Reading an antibody interface on a polyketide cyclase

The starting design was an antibody Fv, with a heavy chain (HC) and a light chain (LC), modelled against a polyketide cyclase from Amycolatopsis. Every structure and binding outcome here is a computed prediction, with no assay behind it.

Target sequence: MTVFLAGPGVTLTLTDLDASEGDLVYFTARAEGNGLAASASVMTLHGDGLGPFTAGLERDFRGWSGERVWQSARADLGLRATHHGRAVELAWTLQGREPIHDETRPWAVTVRTFVTPGEELRTFGAEVAEFLAT

Starting design: VH: EVQLVQSGAEVKKPGESLKISCQAFGYDFTKRLIEWIRQMPGQGLEWIGLIVIKINFANYNENFKGQATLSADKSSSTAYLQWSSLKASDTAMYFCARHMILLRTIYVLGYWGQGTMVTVSS VL: DVVMTQTPLSLPVTPGEPASISCTSGQSLYNYNLDEYLHWYLQKPGQSPKLLIYKLSERLSGVPDRFSGSGSGTDFTLKISRVEAEDVGVYFCSQNIQARHTFGQGTKLEIK

The two are predicted to dock like this:
């Protein structure tokens, strides 16, 4: 199961869900574009509420003020959602991690993807829920 | 059957440290996280934090960072809560707990230890 | 920070009468759908807390149908249609989104 999102000149995918580690759920976040290729292994505790977060966005498809913010347990992945009226901006931040010094973040990349508030937002929410339910 | 068994009650003086244990039975200890909660006398529940046993990763309530330390010994299936420099206000019943998984996707604190009463007085 | 607020804190009830307990989540949780992450616990005197209702409204096996949970957004309610003596104890609402728990202050239900 893969979640796929697109923005101007960029794609964001969530893939390779691994729920075999008890309470740990891992997946890969990958950002690609012209001159850009980054991936992060995302560690979550049962998904860290990403499903409920995206369901909340779908609930409020008519609009909300400001940014809605989600972050994984160690900040491997972050999501900031902004409603622009005719589009919902989903800004994804991927952070690298130093394997030996777990607190070190040698790089971060933010990419912006967009969905329409109606059908595409509902599809996104459903795909996230299905992806995390594997 | 899943069971969490905690160490016995302790009486401490202010400034002393605390180490209490929570031994797990009936499941693969490394597959489930352990959470710690305290309850001051006559008061509500305060979440202290959790430990992911497999990777030794702990997440803490901000109010207790610098005071509480969570650890585990995989070989004895035992989780530990340590508390540095106890105060009288740390007098409480301390619980360990583990998730119960419902409907394959719902995670709730369904298995609780019996509690460890810690009294801090001069 | 993440706050769950219960009212009332003390609830004396005549046996056979209904009871209602309110739980409100802080604004920081408004952006989440809490339906799967809002739970109720009962702590009977001298015991550890026990799960009563999970996923907003689902009764754990063995919980009588006089208990019901409801709510949406930031406002949640536990109702007992006819209070019995065995229902005495402290009721806590709880959320565990992002594996960070918070509990309401507790509502002590007593028979008067």
């Amino acid at each position: 199961m893969t979640v796929f999102l697109a923005g101007p000149g960029v794609t964001l995918t969530l893939t390779d869900l691994d729920a075999s580690e008890g309470d740990l759920v891992y997946f890969t976040a990958r950002a690609e574009g012209n001159g850009l290729a980054a991936s992060a292994s995302v560690m979550t505790l049962h998904g860290d509420g990403l499903g409920p977060f995206t369901a909340g966005l779908e609930r409020d498809f008519r609009g909300w003020s400001g940014e809605r913010v989600w972050q994984s347990a160690r900040a491997d992945l972050g999501l900031r959602a902004t409603h622009h009226g005719r589009a919902v901006e989903l800004a994804w931040t991927l952070q690298g991690r130093e394997p030996i010094h777990d607190e070190t973040r040698p790089w971060a990349v933010t990419v912006r993807t967009f969905v329409t508030p109606g059908e595409e937002l509902r599809t996104f929410g459903a795909e996230v829920a299905e992806f995390l339910a594997t | 059957e899943v069971q969490l068994v905690q160490s016995g009650a302790e009486v401490k003086k202010p400034g002393e440290s605390l180490k209490i244990s929570c031994q797990a039975f009936g499941y693969d200890f490394t597959k489930r996280l352990i959470e710690w909660i305290r309850q001051m006398p006559g008061q509500g529940l305060e979440w202290i934090g959790l430990i992911v046993i497999k990777i030794n990763f702990a997440n803490y309530n901000e109010n207790f960072k610098g005071q509480a330390t969570l650890s585990a010994d995989k070989s004895s299936s035992t989780a530990y809560l340590q508390w540095s420099s106890l105060k009288a206000s740390d007098t409480a019943m301390y619980f360990c707990a583990r998730h119960m998984i419902l409907l394959r996707t719902i995670y709730v604190l369904g298995y609780w230890g019996q509690g460890t009463m810690v009294t801090v007085s001069s | 920070d993440v706050v769950m607020t219960q009212t009332p804190l003390s609830l004396p009830v005549t046996p056979g009468e209904p009871a209602s307990i309110s739980c409100t989540s802080g604004q920081s949780l408004y952006n989440y759908n809490l339906d799967e992450y809002l739970h109720w616990y009962l702590q009977k005197p001298g015991q550890s807390p026990k799960l009563l209702i999970y996923k907003l409204s689902e009764r754990l096996s063995g919980v009588p149908d006089r208990f019901s949970g409801s709510g949406s957004g930031t406002d949640f309610t536990l109702k007992i249609s006819r209070v019995e003596a065995e229902d005495v104890g402290v009721y806590f609402c709880s959320q565990n989104i992002q594996a960070r728990h918070t509990f309401g202050q507790g509502t002590k239900l007593e028979i008067k």

Residues are numbered sequentially along each chain, without an antibody numbering scheme. HC Leu50, Val52, Ile55 and Phe57 covered a hydrophobic strand surface formed by target Leu24, Met43 and Leu45. Beside it, HC Arg32 and Lys54 made salt bridges to target Asp23 and Glu21, respectively, and HC Tyr107 rested on target His46. The first LC binding loop lay against the helix carrying target Pro52 and Phe53, with hydrogen bonds to target Arg59 and Arg68. Each variant was compared with the template, the best design up to that point.

Combining HC V52W with LC N33W gave a variant that ranked far lower in silico. HC Val52 had fitted against target Leu24 and Leu45. The bulky tryptophan also reached target Met43, Ala73 and Arg74, but the pose shifted and HC Leu50 left target Leu45. LC Trp33 merely grazed target Arg59, giving up the asparagine's packing and backbone hydrogen bond with target Pro52. Crowding was a plausible cause, at either site or both.

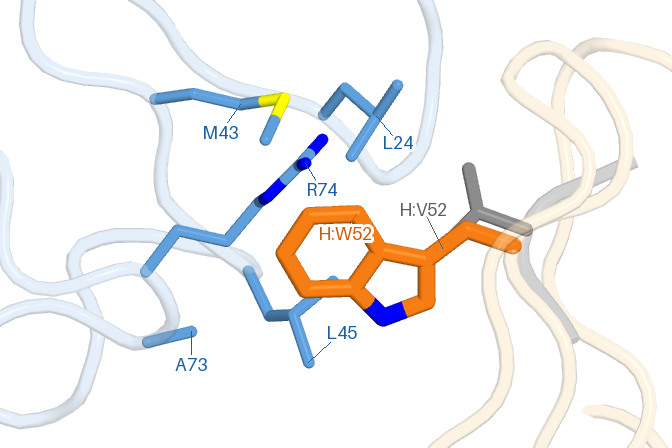
HC V52W beside target Leu24, Met43, Leu45, Ala73 and Arg74, with the old side chain gray, the new one orange and target residues blue. Throughout, dashed lines are the polar contacts of just the one model drawn; the text follows the consensus of the predictions, so the two can differ.

LC Y37L underperformed the template. The tyrosine had lain against target Pro52, which the shorter, branched leucine hardly reached. The binder moved, gaining some packing elsewhere but losing the hydrogen bonds from LC Tyr30 to target Arg59 and from LC Asn31 to target Arg68. The position appeared to need enough reach to meet the proline.

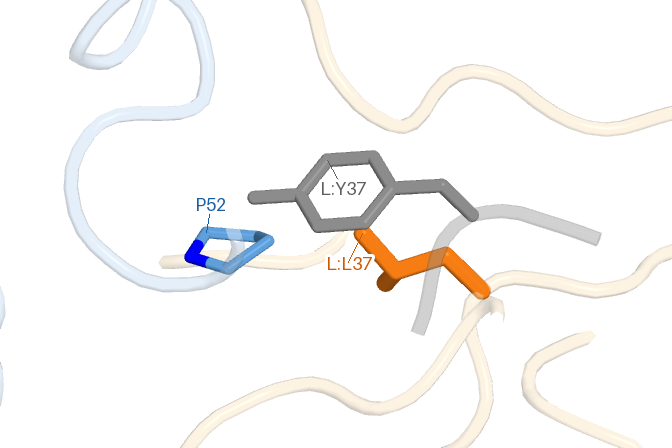
LC Y37L near target Pro52.

A variant carrying HC Y107F and LC I97R ranked lower. The phenylalanine kept the tyrosine's contact with target His46. LC Ile97 had only brushed target Pro52, and the long, charged arginine found no stable partner. The hydrogen bonds to target Arg59 and Arg68 disappeared, though this pair alone could not show which mutation was responsible.

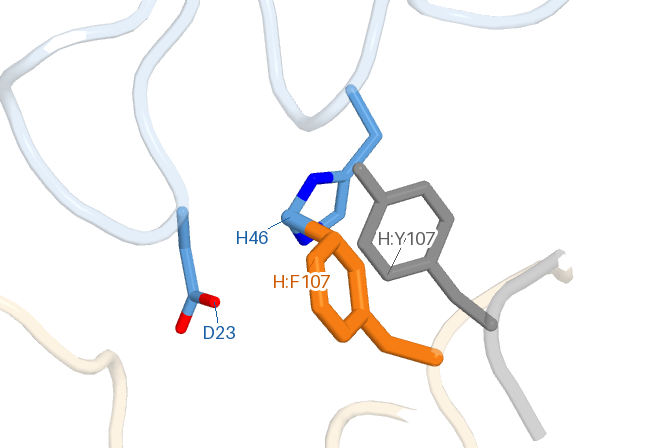
HC Y107F with target Asp23 and His46.

LC I97G, made alone, underperformed. Glycine gave up the isoleucine's light touch on target Pro52. The hydrogen bonds to target Arg59 and Arg68 were lost too, as was the packing of LC Tyr32 on target Phe53. A residue with little direct contact can still support its neighbours, and the isoleucine may have helped hold the first LC loop in place.

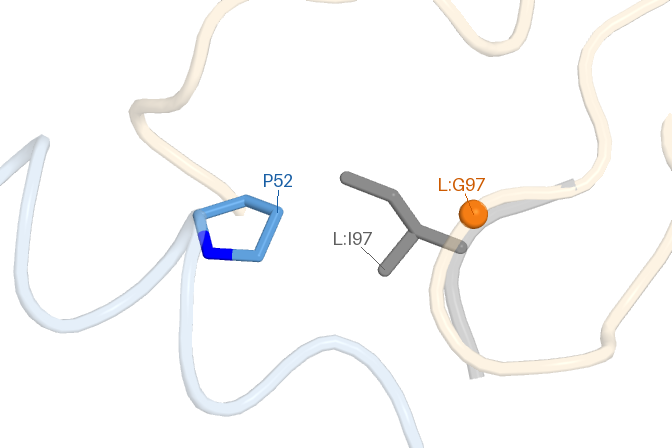
LC I97G near target Pro52.

With LC Y32F and LC N33Y together, the ranking stayed about the same. LC Phe32 kept the packing on target Pro52 and Phe53 and added Gly49 and Trp70. LC Tyr33 traded the asparagine's backbone bond to target Pro52 for packing on target Gly56 and Arg59, while the loop's hydrogen bonds to both target arginines were lost. Gains and losses may have cancelled, and the template was retained.

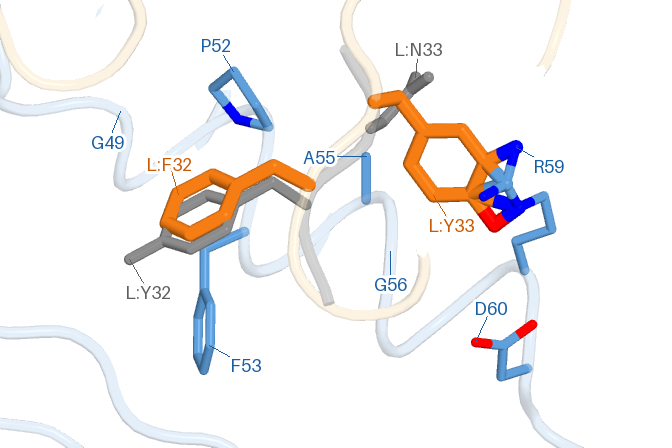
LC Y32F and N33Y among target Gly49, Pro52, Phe53, Ala55, Gly56, Arg59 and Asp60.

HC Y107F by itself performed on a par with the template. Either ring packed on target His46, so the tyrosine hydroxyl seemed dispensable. This also pointed to LC I97R as the likelier liability in the earlier pair.

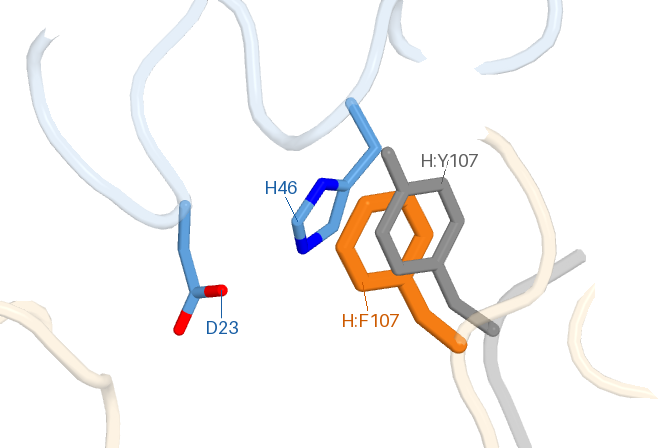
HC Y107F beside target Asp23 and His46.

LC Y30V left the ranking essentially unchanged. This position bonded to target Arg59 through its backbone, which valine could offer just as tyrosine had. Elsewhere, LC Ile97 settled onto target Pro52 and HC Lys31 lost a backbone bond to target Asp23. The aromatic side chain apparently contributed little.

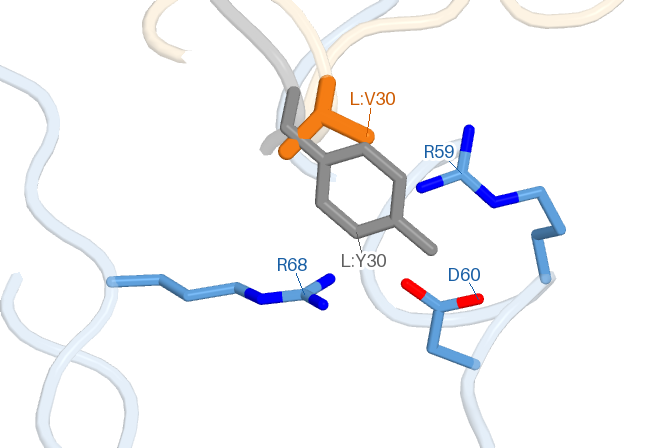
LC Y30V with target Arg59, Asp60 and Arg68.

LC Y37K outperformed the template in silico and was carried forward. Lysine packed on target Pro52 as tyrosine had, presumably using the long hydrocarbon stretch that leucine lacked. LC Tyr32 gained a backbone hydrogen bond to target Arg59, and LC Ile97 closed onto the proline, although HC Lys31 and Arg32 lost their bonds to target Asp23. The lysine formed no salt bridge, so the benefit may have come from better seating of the LC.

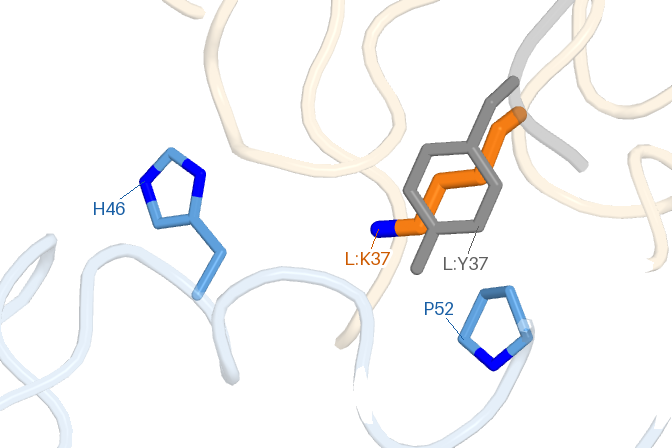
LC Y37K near target His46 and Pro52.

On this new template, LC N33V with LC A99L ranked about level. Valine preserved what the asparagine now did, bonding through its backbone to target Pro52 and packing on target Ala55. Leucine kept the alanine's contact with target Leu45 and extended to target His46, while HC His99 lost its own contact there. One group may simply have replaced another, and neither mutation was kept.

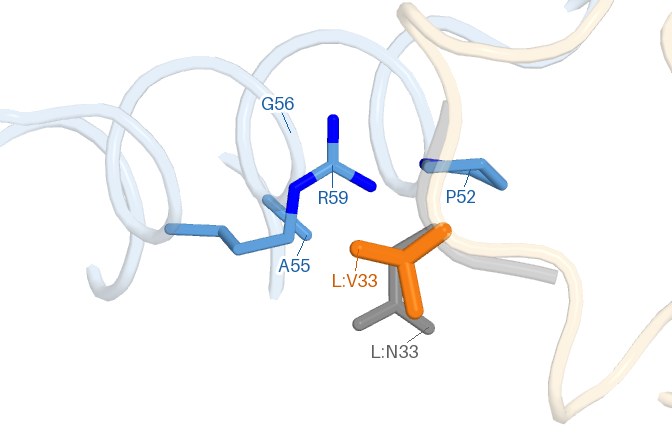
LC N33V with target Pro52, Ala55, Gly56 and Arg59.

HC Y107P ranked lower. Proline still touched target His46, but HC His99 no longer did, and the return of the salt bridge from HC Arg32 to target Asp23 did not compensate. Proline restricts the backbone and may have altered the third HC loop in this template.

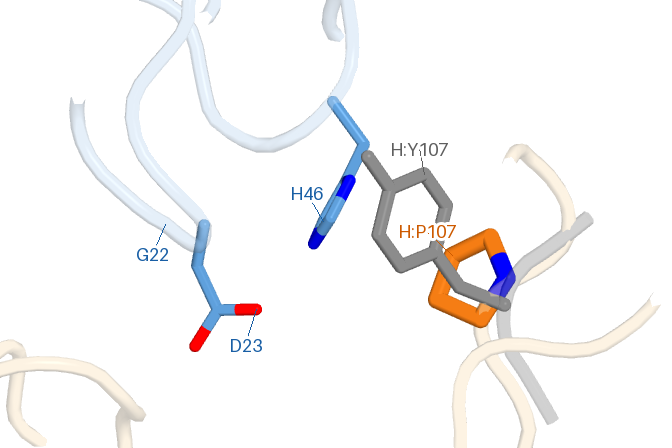
HC Y107P beside target Gly22, Asp23 and His46.

The pairing of HC I55V and HC H99I underperformed. HC Ile55 had packed on target Leu24, whereas valine, one carbon shorter, only skimmed target Leu24, Tyr26 and Met43. HC Ile99 kept the contact with target His46 but lacked histidine's flat, polar ring. Either change could have been costly, and the HC Arg32 salt bridge again returned without rescuing the variant.

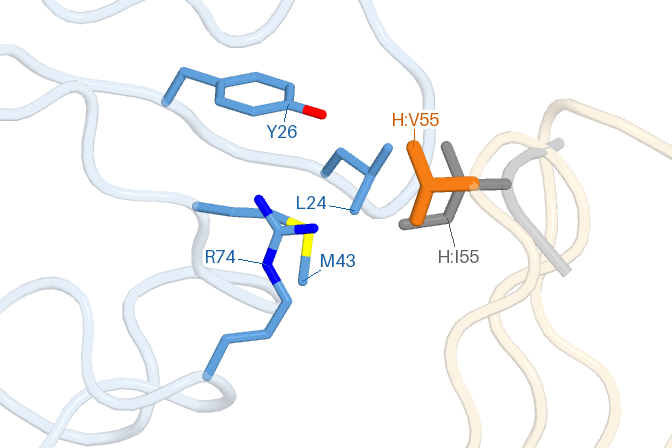
HC I55V near target Leu24, Tyr26, Met43 and Arg74.

HC V52W together with LC N31D ranked far lower. No reliable binding pose emerged, so new contacts could not be read. In the template, HC Val52 had packed on target Leu24 and Leu45, and LC Asn31 had packed against and hydrogen-bonded to target Arg68. Aspartate might seem a natural partner for arginine, but its effect could not be separated here. Both variants with HC Trp52 had fared very poorly, suggesting limited room at that position.

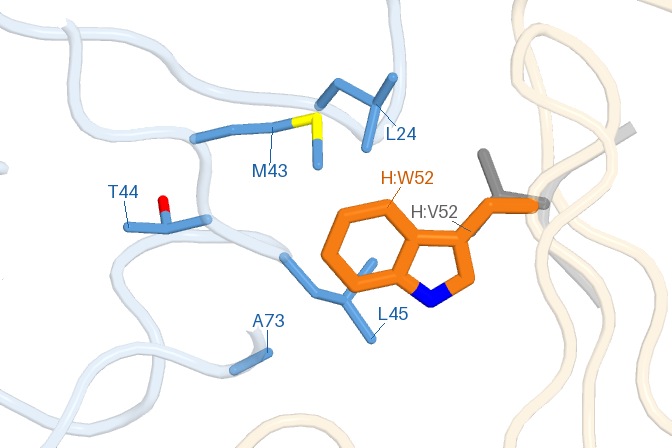
HC V52W with target Leu24, Met43, Thr44, Leu45 and Ala73.

LC Y30D with LC Y32W ranked higher, and both mutations entered the template. LC Asp30 kept the backbone bond to target Arg59 and placed a negative charge near the target's arginines, though no salt bridge appeared. LC Trp32 retained the tyrosine's backbone bond to target Arg59 and its packing on Pro52 and Phe53, while spreading onto target Gly49 and Trp70. The broad indole ring plausibly filled this hydrophobic site more completely.

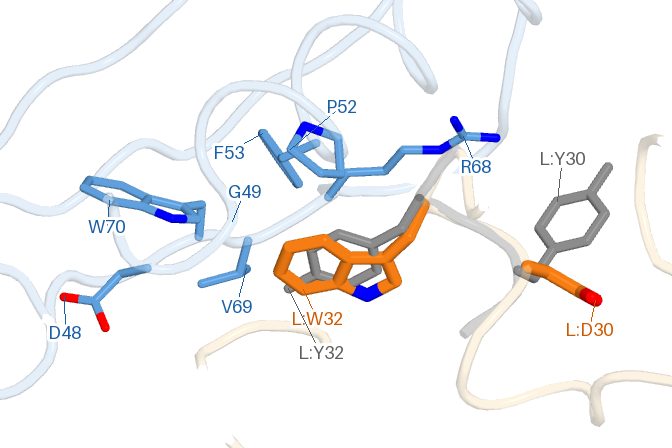
LC Y32W and Y30D with target Asp48, Gly49, Pro52, Phe53, Arg68, Val69 and Trp70.

HC H99I combined with the reversion LC W32Y underperformed by a wide margin. The tyrosine lost target Gly49 and Trp70 along with the backbone bond to Arg59, and LC Gln98 lost a hydrogen bond to the backbone of target Asp48. HC Ile99 still packed on target His46. Both variants containing it had ranked lower, but it was never tested alone.

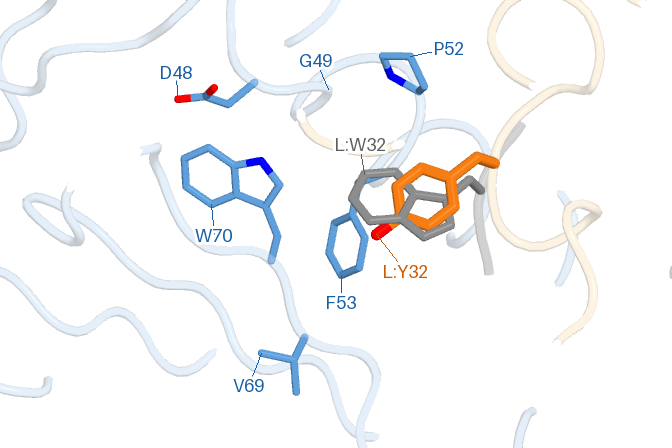
LC W32Y among target Asp48, Gly49, Pro52, Phe53, Val69 and Trp70.

HC Y107P plus the reversion LC K37Y roughly matched the template, which stayed in place. Proline kept the contact with target His46, and tyrosine kept the one with target Pro52. Earlier comparisons had disfavoured each residue, and the contacts did not explain their tolerance here. Their effects may have depended on the surrounding sequence, which now included LC Asp30 and Trp32.

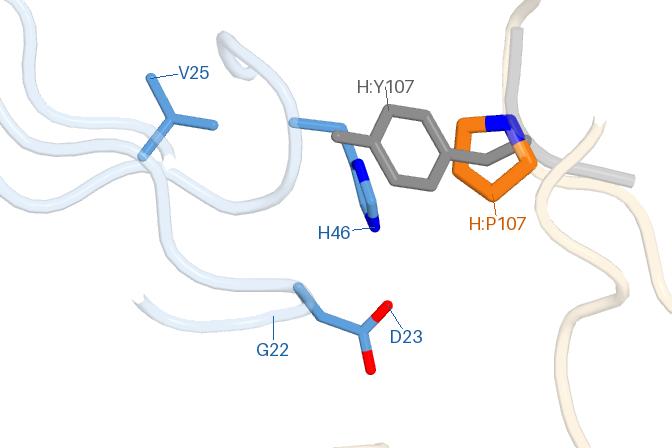
HC Y107P near target Gly22, Asp23, Val25 and His46.

LC W32Y on its own ranked lower. Tyrosine held on to target Pro52, Phe53 and the backbone bond to Arg59, but no longer reached target Gly49 or Trp70. With LC Asp30 unchanged, this isolated a predicted benefit of the tryptophan. The larger drop when HC H99I accompanied this reversion suggested a further cost from that mutation.

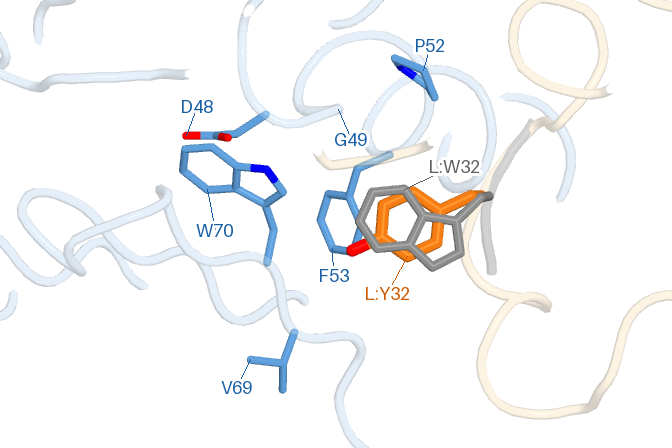
LC W32Y with target Asp48, Gly49, Pro52, Phe53, Val69 and Trp70.

The best design overall carried LC Y30D, Y32W and Y37K, with the HC unchanged. It ranked far higher than the starting design in silico, and its interface was predicted with confidence.

Final design: VH: EVQLVQSGAEVKKPGESLKISCQAFGYDFTKRLIEWIRQMPGQGLEWIGLIVIKINFANYNENFKGQATLSADKSSSTAYLQWSSLKASDTAMYFCARHMILLRTIYVLGYWGQGTMVTVSS VL: DVVMTQTPLSLPVTPGEPASISCTSGQSLDNWNLDEKLHWYLQKPGQSPKLLIYKLSERLSGVPDRFSGSGSGTDFTLKISRVEAEDVGVYFCSQNIQARHTFGQGTKLEIK

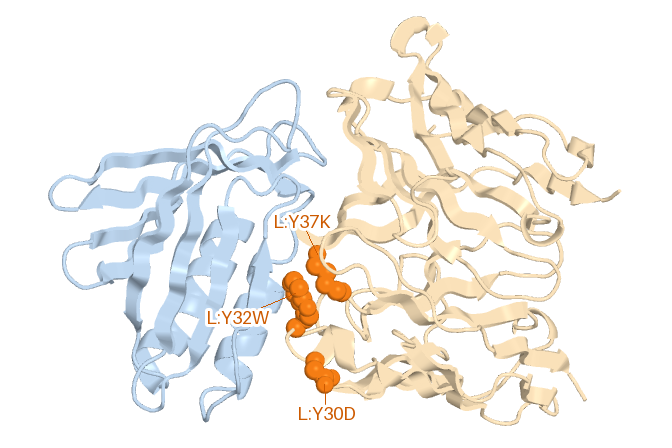
The whole final complex, with the target pale blue, the binder pale orange and side chains that differ from the start as orange spheres.

For this target, the predictions favoured a large aromatic at LC 32, with tryptophan spanning target Gly49, Pro52, Phe53 and Trp70. Around the proline they favoured a long side chain at LC 37, with lysine preferred at first and tyrosine tolerated in a later pairing, and isoleucine at LC 97. LC 30 and 33 bonded through the backbone and allowed some variety, while LC Asn31 and Gln98 supplied hydrogen bonds to target Arg68 and to the backbone of target Asp48 and Gln71.

On the HC side, the predictions favoured keeping the hydrophobic set of Leu50, Val52, Ile55 and Phe57 over the target strands, with His99 and an aromatic at 107 against target His46. HC Lys54 paired with target Glu21, whereas the salt bridge to target Asp23 appeared expendable. They argued against leucine at LC 37, glycine and probably arginine at LC 97, and a return to tyrosine at LC 32. Proline at HC 107 offered no predicted gain, and tryptophan at HC 52 and isoleucine at HC 99 looked best avoided, although both were seen only alongside other mutations.